The target was ribonuclease H from Chloroflexota, possibly a single domain of it: MFQVTLYSDGSCLGNPGPGGYAAVLDCNGRFKEITGGSDHTTNNRMELQAVIAGLQALKRRCLVTVVTDSQYVVTILNNGRAKANLELVKQLRQLTLHHDITVQHVPGHSGHEMNERCDRLANAAAKQRQQAVNPCQEVVPCAA

The starting binder was a 112-residue nanobody: EVQLVESGGGLVQAGGSLRLSCVASGIIISTNRVAWYRQPPGNERDWVATILGDSTGYADSVKGRFTVSRDNAKNTLYLQMNSLEPEDTATYYCWDNNRNIWGQGTLVTVSS

This is the structural model for those sequences.
Amino acid sequence: MFQVTLYSDGSCLGNPGPGGYAAVLDCNGRFKEITGGSDHTTNNRMELQAVIAGLQALKRRCLVTVVTDSQYVVTILNNGRAKANLELVKQLRQLTLHHDITVQHVPGHSGHEMNERCDRLANAAAKQRQQAVNPCQEVVPCAA
Amino acid sequence: EVQLVESGGGLVQAGGSLRLSCVASGIIISTNRVAWYRQPPGNERDWVATILGDSTGYADSVKGRFTVSRDNAKNTLYLQMNSLEPEDTATYYCWDNNRNIWGQGTLVTVSS
């Protein structure tokens, strides 16, 4: 069985507001980055989307360690009570049926290189959505 | 104190059916992520099916033939196995992901 570490982070500029998410998959030192964003969202929705995107990128059943600083994500992955974001929660839980899931909660900004990488990617994706909402600040796309 | 006990295994002809049971004690499994795995002779343990709440997932090799279900009143996980093939011969284990607890296994032998 393949072992994969899924690093994830979500970011939102104004909560609600433009947001971004990032997942970095690490399989034996081979990395894949997944990012995305939303024009109007919340921190918790972006945290869920990060894990969803990471799991969706897997093509086979894996032993997945999800590394997150979000207690909300930890609660959801451990089948705790969800009061909001029910469609994303259902989607996430359905994806987890196809893998062996272990959750590792890390304290926020504990100096982990991969957590910092996800934070930077998520923030960059959020800023890209903020610029799209304010098109008069449009710059050359490849400079973004 | 916490344990999972599988039962219902046995010898069956190809094309036949069996229903496996996994009774949990010391824990409540109704909201847990619980699964069936199997270990063919001389091979690694393979995932078969998972249930989480009302959602179920299956390995491609058993999809359409096997059904995982749960009886919350009896704190019991089931695996209904239909259209059995010799390749389904294995020791079947139940697993509670939340507690990382495995059962002892029940042997299923499918003769051709």

Residues are numbered sequentially along each chain, not by an antibody scheme. Nothing was measured in a lab: every structure and outcome here was computed.

The site on the target took in a stretch from Leu77 to Arg81, a helix carrying Lys90, Arg93, Gln94, Thr96, Leu97 and His98, the run through His99 to strand residues Asp100 and Ile101, and Arg61 in a loop. The nanobody met it with all three CDR loops and with framework residues Tyr37 and Trp47. Each mutant was made from the best design so far, the baseline, and compared with it.

## Mutant 1: position 33

Glycine in place of the binder's Arg33, in CDR1, sharply lowered predicted affinity. The arginine had hydrogen-bonded to the backbone of target Thr96, and without it the complex could not be modelled with confidence. Glycine has no side chain to bridge that distance, so an anchor was probably lost.

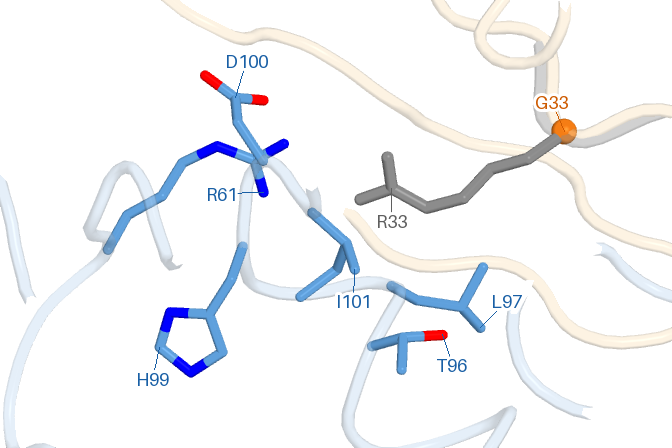
Glycine (orange) in place of Arg33 (gray), laid onto the earlier pose, with target residues including Thr96, Leu97 and Ile101 in blue. In every panel, a dashed line is a polar contact in that particular model; only those that persist from model to model count as bonds in the text.

## Mutant 2: position 50

With valine in place of Thr50, in CDR2, predicted affinity came out behind the baseline. The threonine had rested against target Leu97, while the mutant had no reliable pose. Valine is about the same shape and would seem a natural partner for leucine, so the hydroxyl may have mattered, though the contacts did not show how.

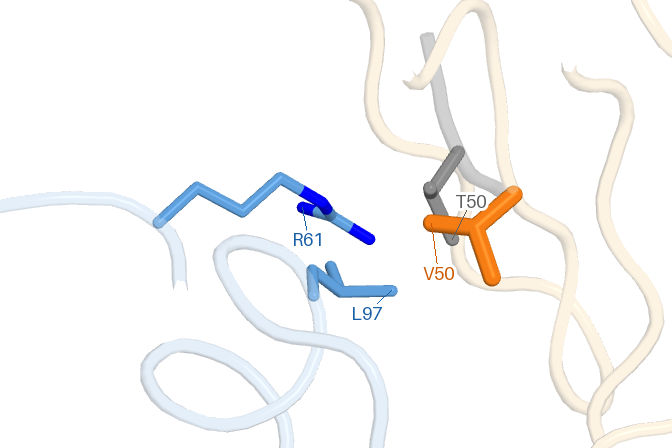
Valine in place of Thr50, with target Arg61 and Leu97.

## Mutant 3: position 58

Arginine in place of Tyr58 had essentially no predicted effect on binding. This CDR2 tyrosine had only grazed target His98, and the arginine made no lasting contact. The position seemed too peripheral for a new charge to matter, and tyrosine stayed.

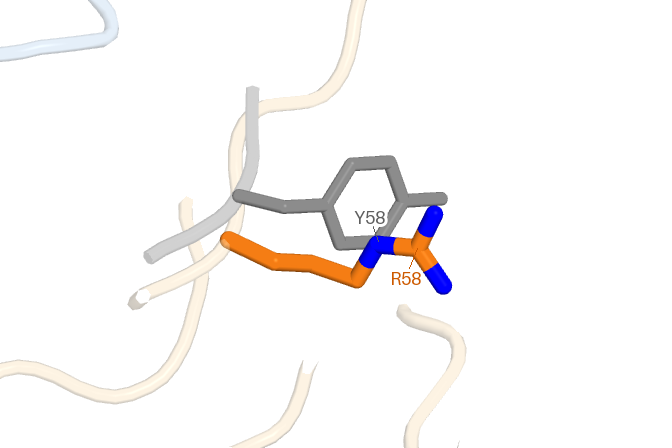
Arginine in place of Tyr58, with no target residue close enough to draw.

## Mutant 4: position 51

Modelling suggested that, with leucine in place of Ile51, the binder retained its affinity. The isoleucine, also in CDR2, had brushed target Leu97, and the leucine had no consistent contact. Exchanging similar hydrophobic side chains apparently cost little there, and the mutation was not kept.

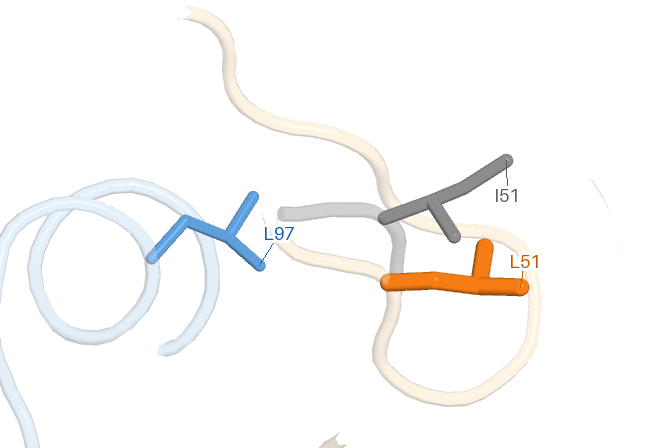
Leucine in place of Ile51, with target Leu97.

## Mutant 5: position 97

Aspartate in place of the binder's Asn97, in CDR3, cut predicted affinity steeply. The asparagine had hydrogen-bonded to the backbone of target Ile101; the mutant could not be placed confidently. Aspartate keeps the shape but trades an amide for a charged group that cannot donate a hydrogen bond, a likely mismatch for an exposed strand backbone near the target's acidic Asp100.

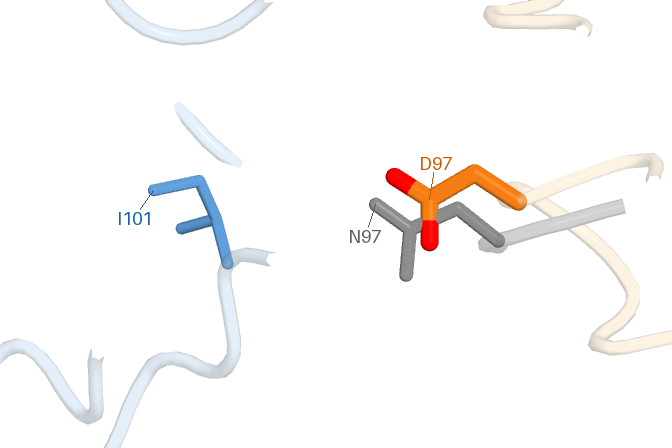
Aspartate in place of Asn97, with target Ile101.

## Mutant 6: position 32

With tyrosine in place of Asn32, in CDR1, predicted affinity came out about even. Both side chains made only glancing contact with target Asn79. Elsewhere, binder Asn97 gained packing against target Ile101, and binder Asn98 a hydrogen bond to target Asn78. Those additions brought no clear benefit, so the baseline stood.

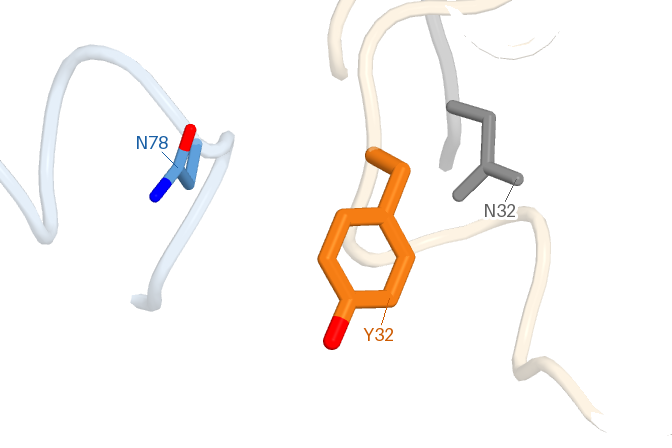
Tyrosine in place of Asn32, with target Asn78.

## Mutant 7: position 56

The predicted effect of tryptophan in place of Thr56 was unfavorable. This CDR2 threonine had lightly touched target Gln94 and Leu97, and the mutant's pose was uncertain. A light contact need not mean spare room: the large ring may not have fitted beside the helix.

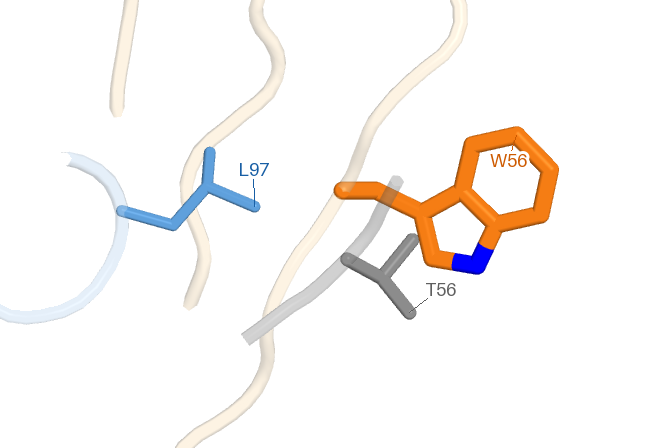
Tryptophan in place of Thr56, with target Leu97.

## Mutant 8: position 57

With threonine in place of Gly57, the next residue in CDR2, the modelled binder lost affinity. The glycine had just reached target Leu97, and no dependable pose emerged for the mutant. A branched side chain could have crowded the leucine or strained a backbone shape that glycine adopts easily.

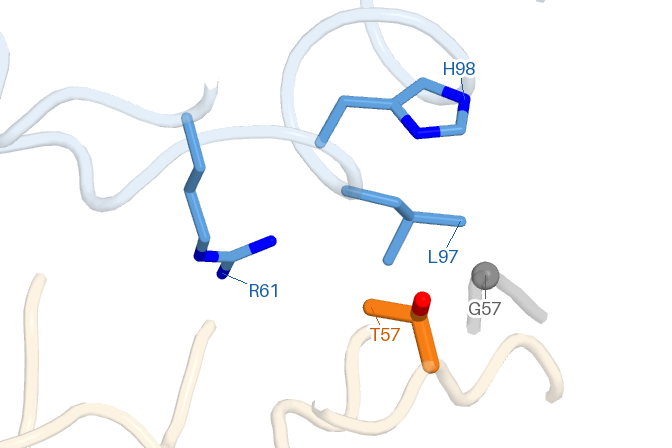
Threonine in place of Gly57, with target Arg61, Leu97 and His98.

## Mutant 9: position 55

Aspartate in place of Ser55, in CDR2, raised predicted affinity. The serine had hydrogen-bonded to target Gln94, whereas the aspartate only skimmed Arg93, Gln94 and Leu97. Direct contacts did not explain the gain, but a negative charge plausibly suited a helix bearing Lys90 and Arg93. This mutant became the baseline.

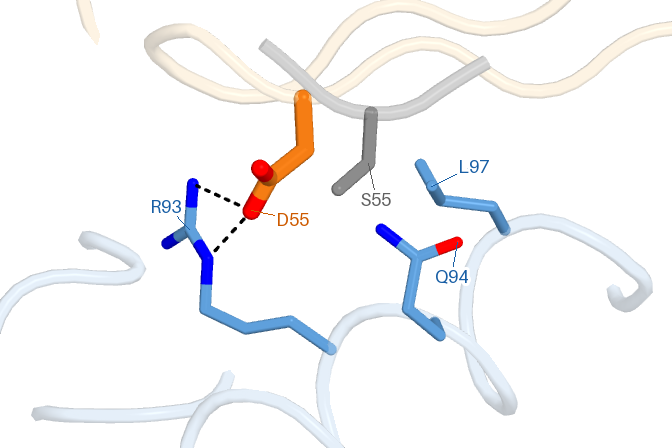
Aspartate in place of Ser55, with target Arg93, Gln94 and Leu97.

## Mutant 10: position 57

With tyrosine in place of Gly57, predicted affinity fell far behind the new baseline. The glycine's faint contact with target Leu97 gave way to a complex that could not be placed reliably. As with threonine, the likely trouble was putting a side chain where there had been none.

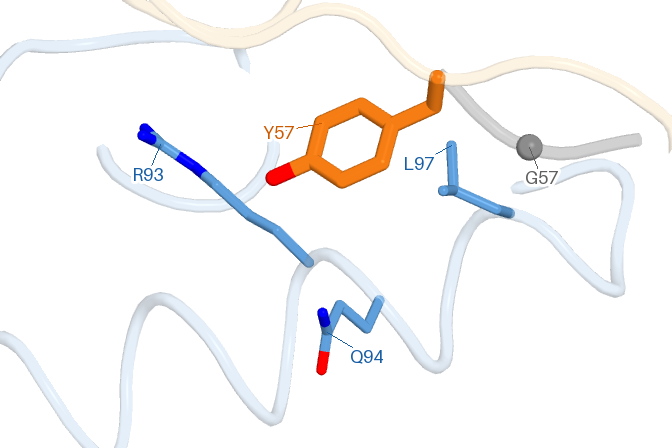
Tyrosine in place of Gly57, with target Arg93, Gln94 and Leu97.

## Mutant 11: position 97

Tryptophan in place of the binder's Asn97 was predicted to be strongly unfavorable. The baseline had the hydrogen bond to the backbone of target Ile101; the mutant had no trustworthy pose. Together with the aspartate result, this suggested that the strand called for a compact, neutral hydrogen-bonding group.

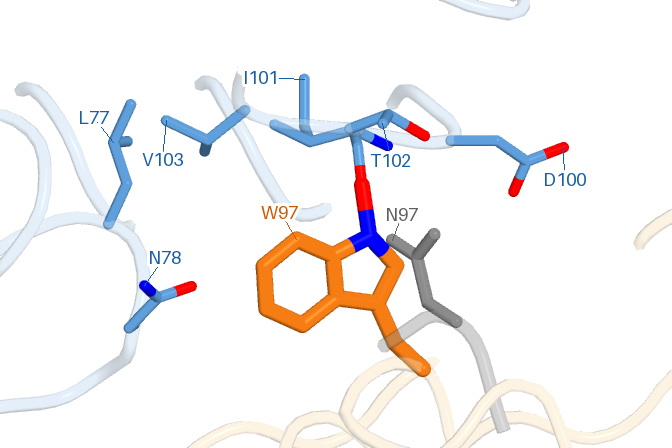
Tryptophan in place of Asn97, with target residues including Asn78, Asp100 and Ile101.

## Mutant 12: position 52

Modelling indicated that, with aspartate in place of Leu52, the binder lost much of its affinity. This CDR2 leucine had packed against target Arg93, and the mutant found no convincing pose. An acid beside an arginine sounds attractive, but arginine also offers a long hydrocarbon stem, and nonpolar packing was probably what this spot needed.

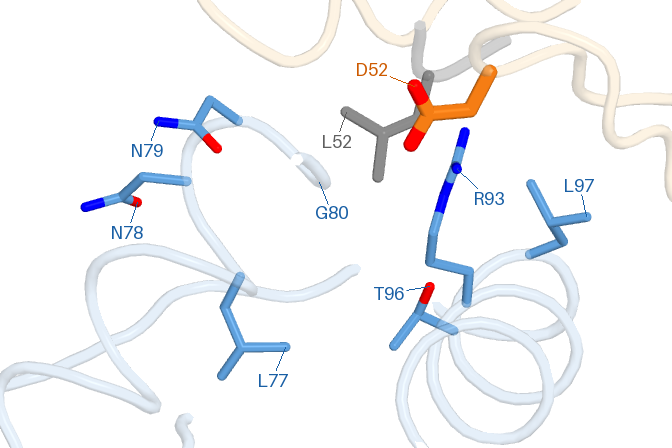
Aspartate in place of Leu52, with target residues including Asn79, Gly80 and Arg93.

## Mutant 13: position 33

Methionine in place of Arg33 greatly reduced predicted affinity. In this baseline, the arginine hydrogen-bonded to the backbones of target Leu77 and Thr96 and to the Thr96 side chain, while packing against Ile101. The mutant's placement was uncertain. Methionine is long and flexible too, but cannot donate those bonds, so reach alone seemed insufficient.

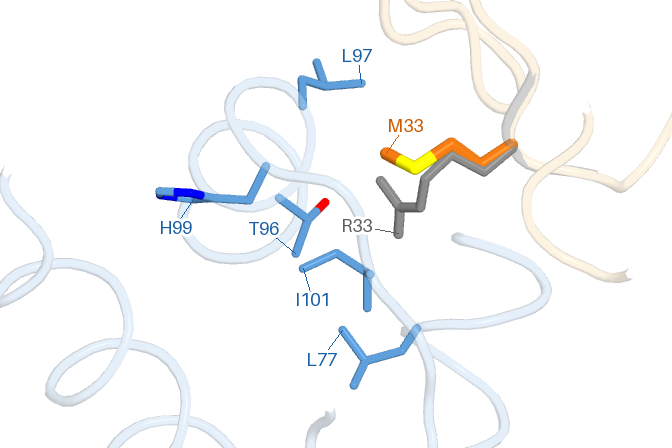
Methionine in place of Arg33, laid onto the earlier pose, with target residues including Leu77, Thr96 and Ile101.

## Mutant 14: position 33

With leucine in place of Arg33, predicted affinity came out far behind, again without a reliable pose. Leucine might have suited target Ile101, but it offered nothing to the polar groups of Leu77 and Thr96, which probably mattered more.

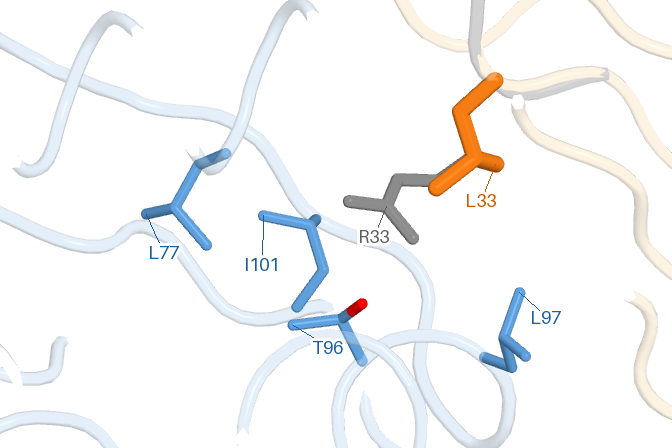
Leucine in place of Arg33, laid onto the earlier pose, with target Leu77, Thr96, Leu97 and Ile101.

## Mutant 15: position 33

The predicted effect of tyrosine in place of Arg33 was heavily unfavorable, and the binder could not be positioned with confidence. Tyrosine can donate a hydrogen bond, but one hydroxyl on a rigid ring presumably could not match arginine's several donors in reaching both target Leu77 and Thr96.

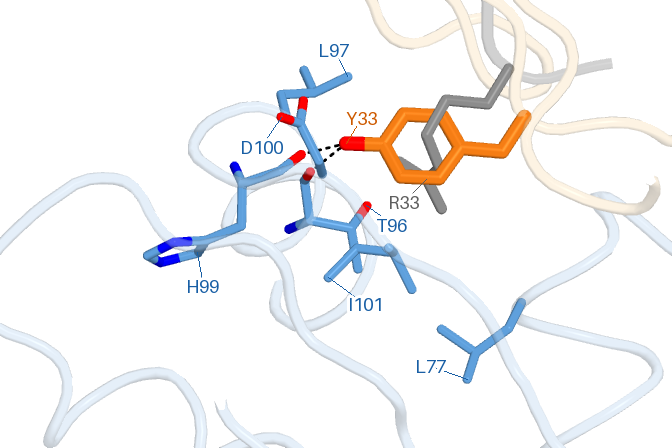
Tyrosine in place of Arg33, with target residues including Leu77, Thr96 and Ile101.

## Mutant 16: position 53

With alanine in place of Gly53, in CDR2, the modelled binder gained a great deal of affinity. The glycine had made no persistent contact, while the alanine packed against target Arg81 and Arg93. Its methyl group probably filled a small gap, and may also have steadied the loop.

There were apparent costs. Binder Arg33 lost its bond to the backbone of target Thr96, binder Trp47 lost its packing on target Leu97, and framework Arg70 came near the like-charged target Arg81. Even so, this became the baseline, with Asp55 carried along.

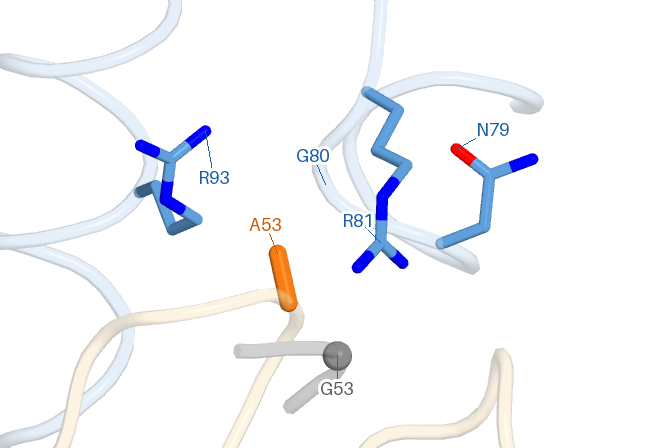
Alanine in place of Gly53, with target Asn79, Gly80, Arg81 and Arg93.

## Mutant 17: position 52

Glutamine in place of Leu52 lowered predicted affinity severely. The leucine had packed against target Asn79, Gly80 and Arg93; the glutamine instead hydrogen-bonded to the backbone of target Leu77. Binder Arg33 switched its backbone bond from target Leu77 to Thr96, and binder Ala53 lost its packing on both target arginines. As with aspartate, a polar group seemed a poor substitute for leucine's snug fit, even with a new hydrogen bond.

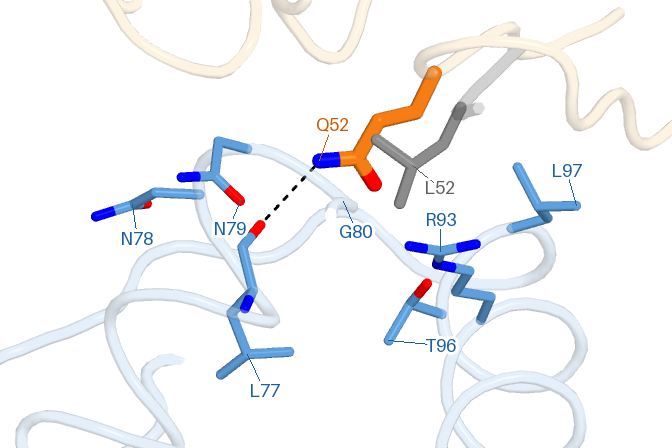
Glutamine in place of Leu52, with target residues including Leu77, Asn79, Gly80 and Arg93.

## Mutant 18: position 32

With serine in place of Asn32, predicted affinity came out ahead, and the mutation was kept. Old and new side chains alike only grazed target Asn78, so the contacts left the gain unexplained. Since bulky tyrosine had been neutral here, simple relief of crowding was not an obvious answer.

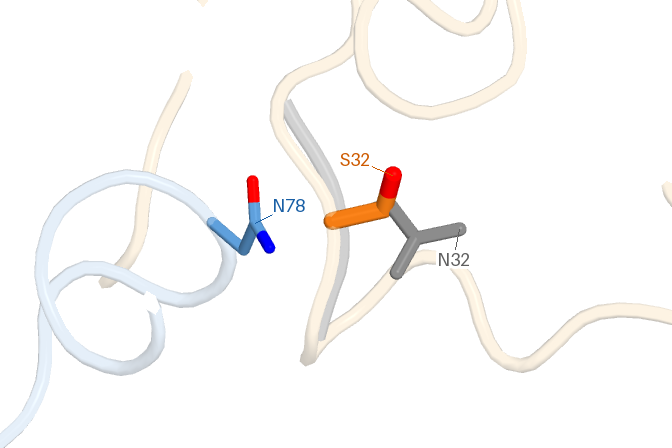
Serine in place of Asn32, with target Asn78.

## The resulting design

That mutant was the best overall, carrying Ser32, Ala53 and Asp55: EVQLVESGGGLVQAGGSLRLSCVASGIIISTSRVAWYRQPPGNERDWVATILADDTGYADSVKGRFTVSRDNAKNTLYLQMNSLEPEDTATYYCWDNNRNIWGQGTLVTVSS

Its predicted binding was far better than the starting nanobody's, and its interface was modelled with confidence. In this structure, binder Asp55 formed salt bridges with target Lys90 and Arg93, supporting the idea that its charge helped.

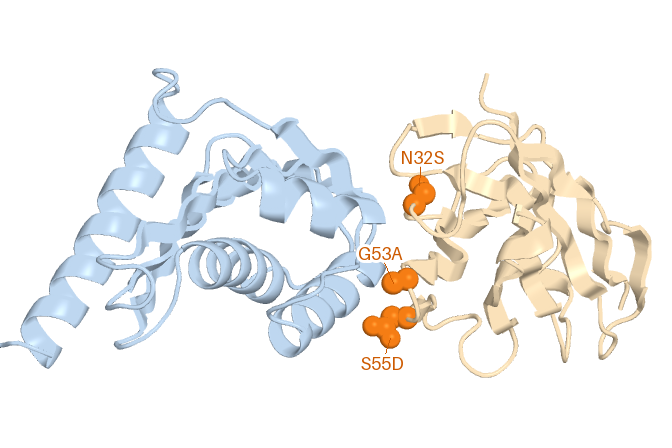
The whole final complex, with the target pale blue, the binder pale orange and the side chains that differ from the start as orange spheres.

## What this target wants

The predictions favored two polar anchors on the binder: arginine at 33, bonding to target Leu77 and Thr96 while resting on Ile101, and asparagine at 97, bonding to the backbone of target Ile101. Every replacement tried at either position was predicted to be very costly.

In the binder's CDR2, they favored nonpolar packing from leucine at 52 and alanine at 53, against target Asn79 to Arg81 and Arg93. Aspartate at 55 suited the target's Lys90 and Arg93, and threonine was preferred to valine at 50, against target Leu97. Serine was favored at CDR1 position 32, for no visible reason.

Binder Tyr37 and Trp95 also met target Asp100, binder Trp47 lay against target Arg61 and His98, and binder Asn98 bonded to target Asn78, but none of these was mutated, so their importance remained untested.

Binder positions 51 and 58 tolerated the one mutation each received. Besides disturbing the anchors, the things to avoid, by these predictions, were polar or charged residues at 52 and added bulk at 56 or 57, where the binder ran close to the target's helix.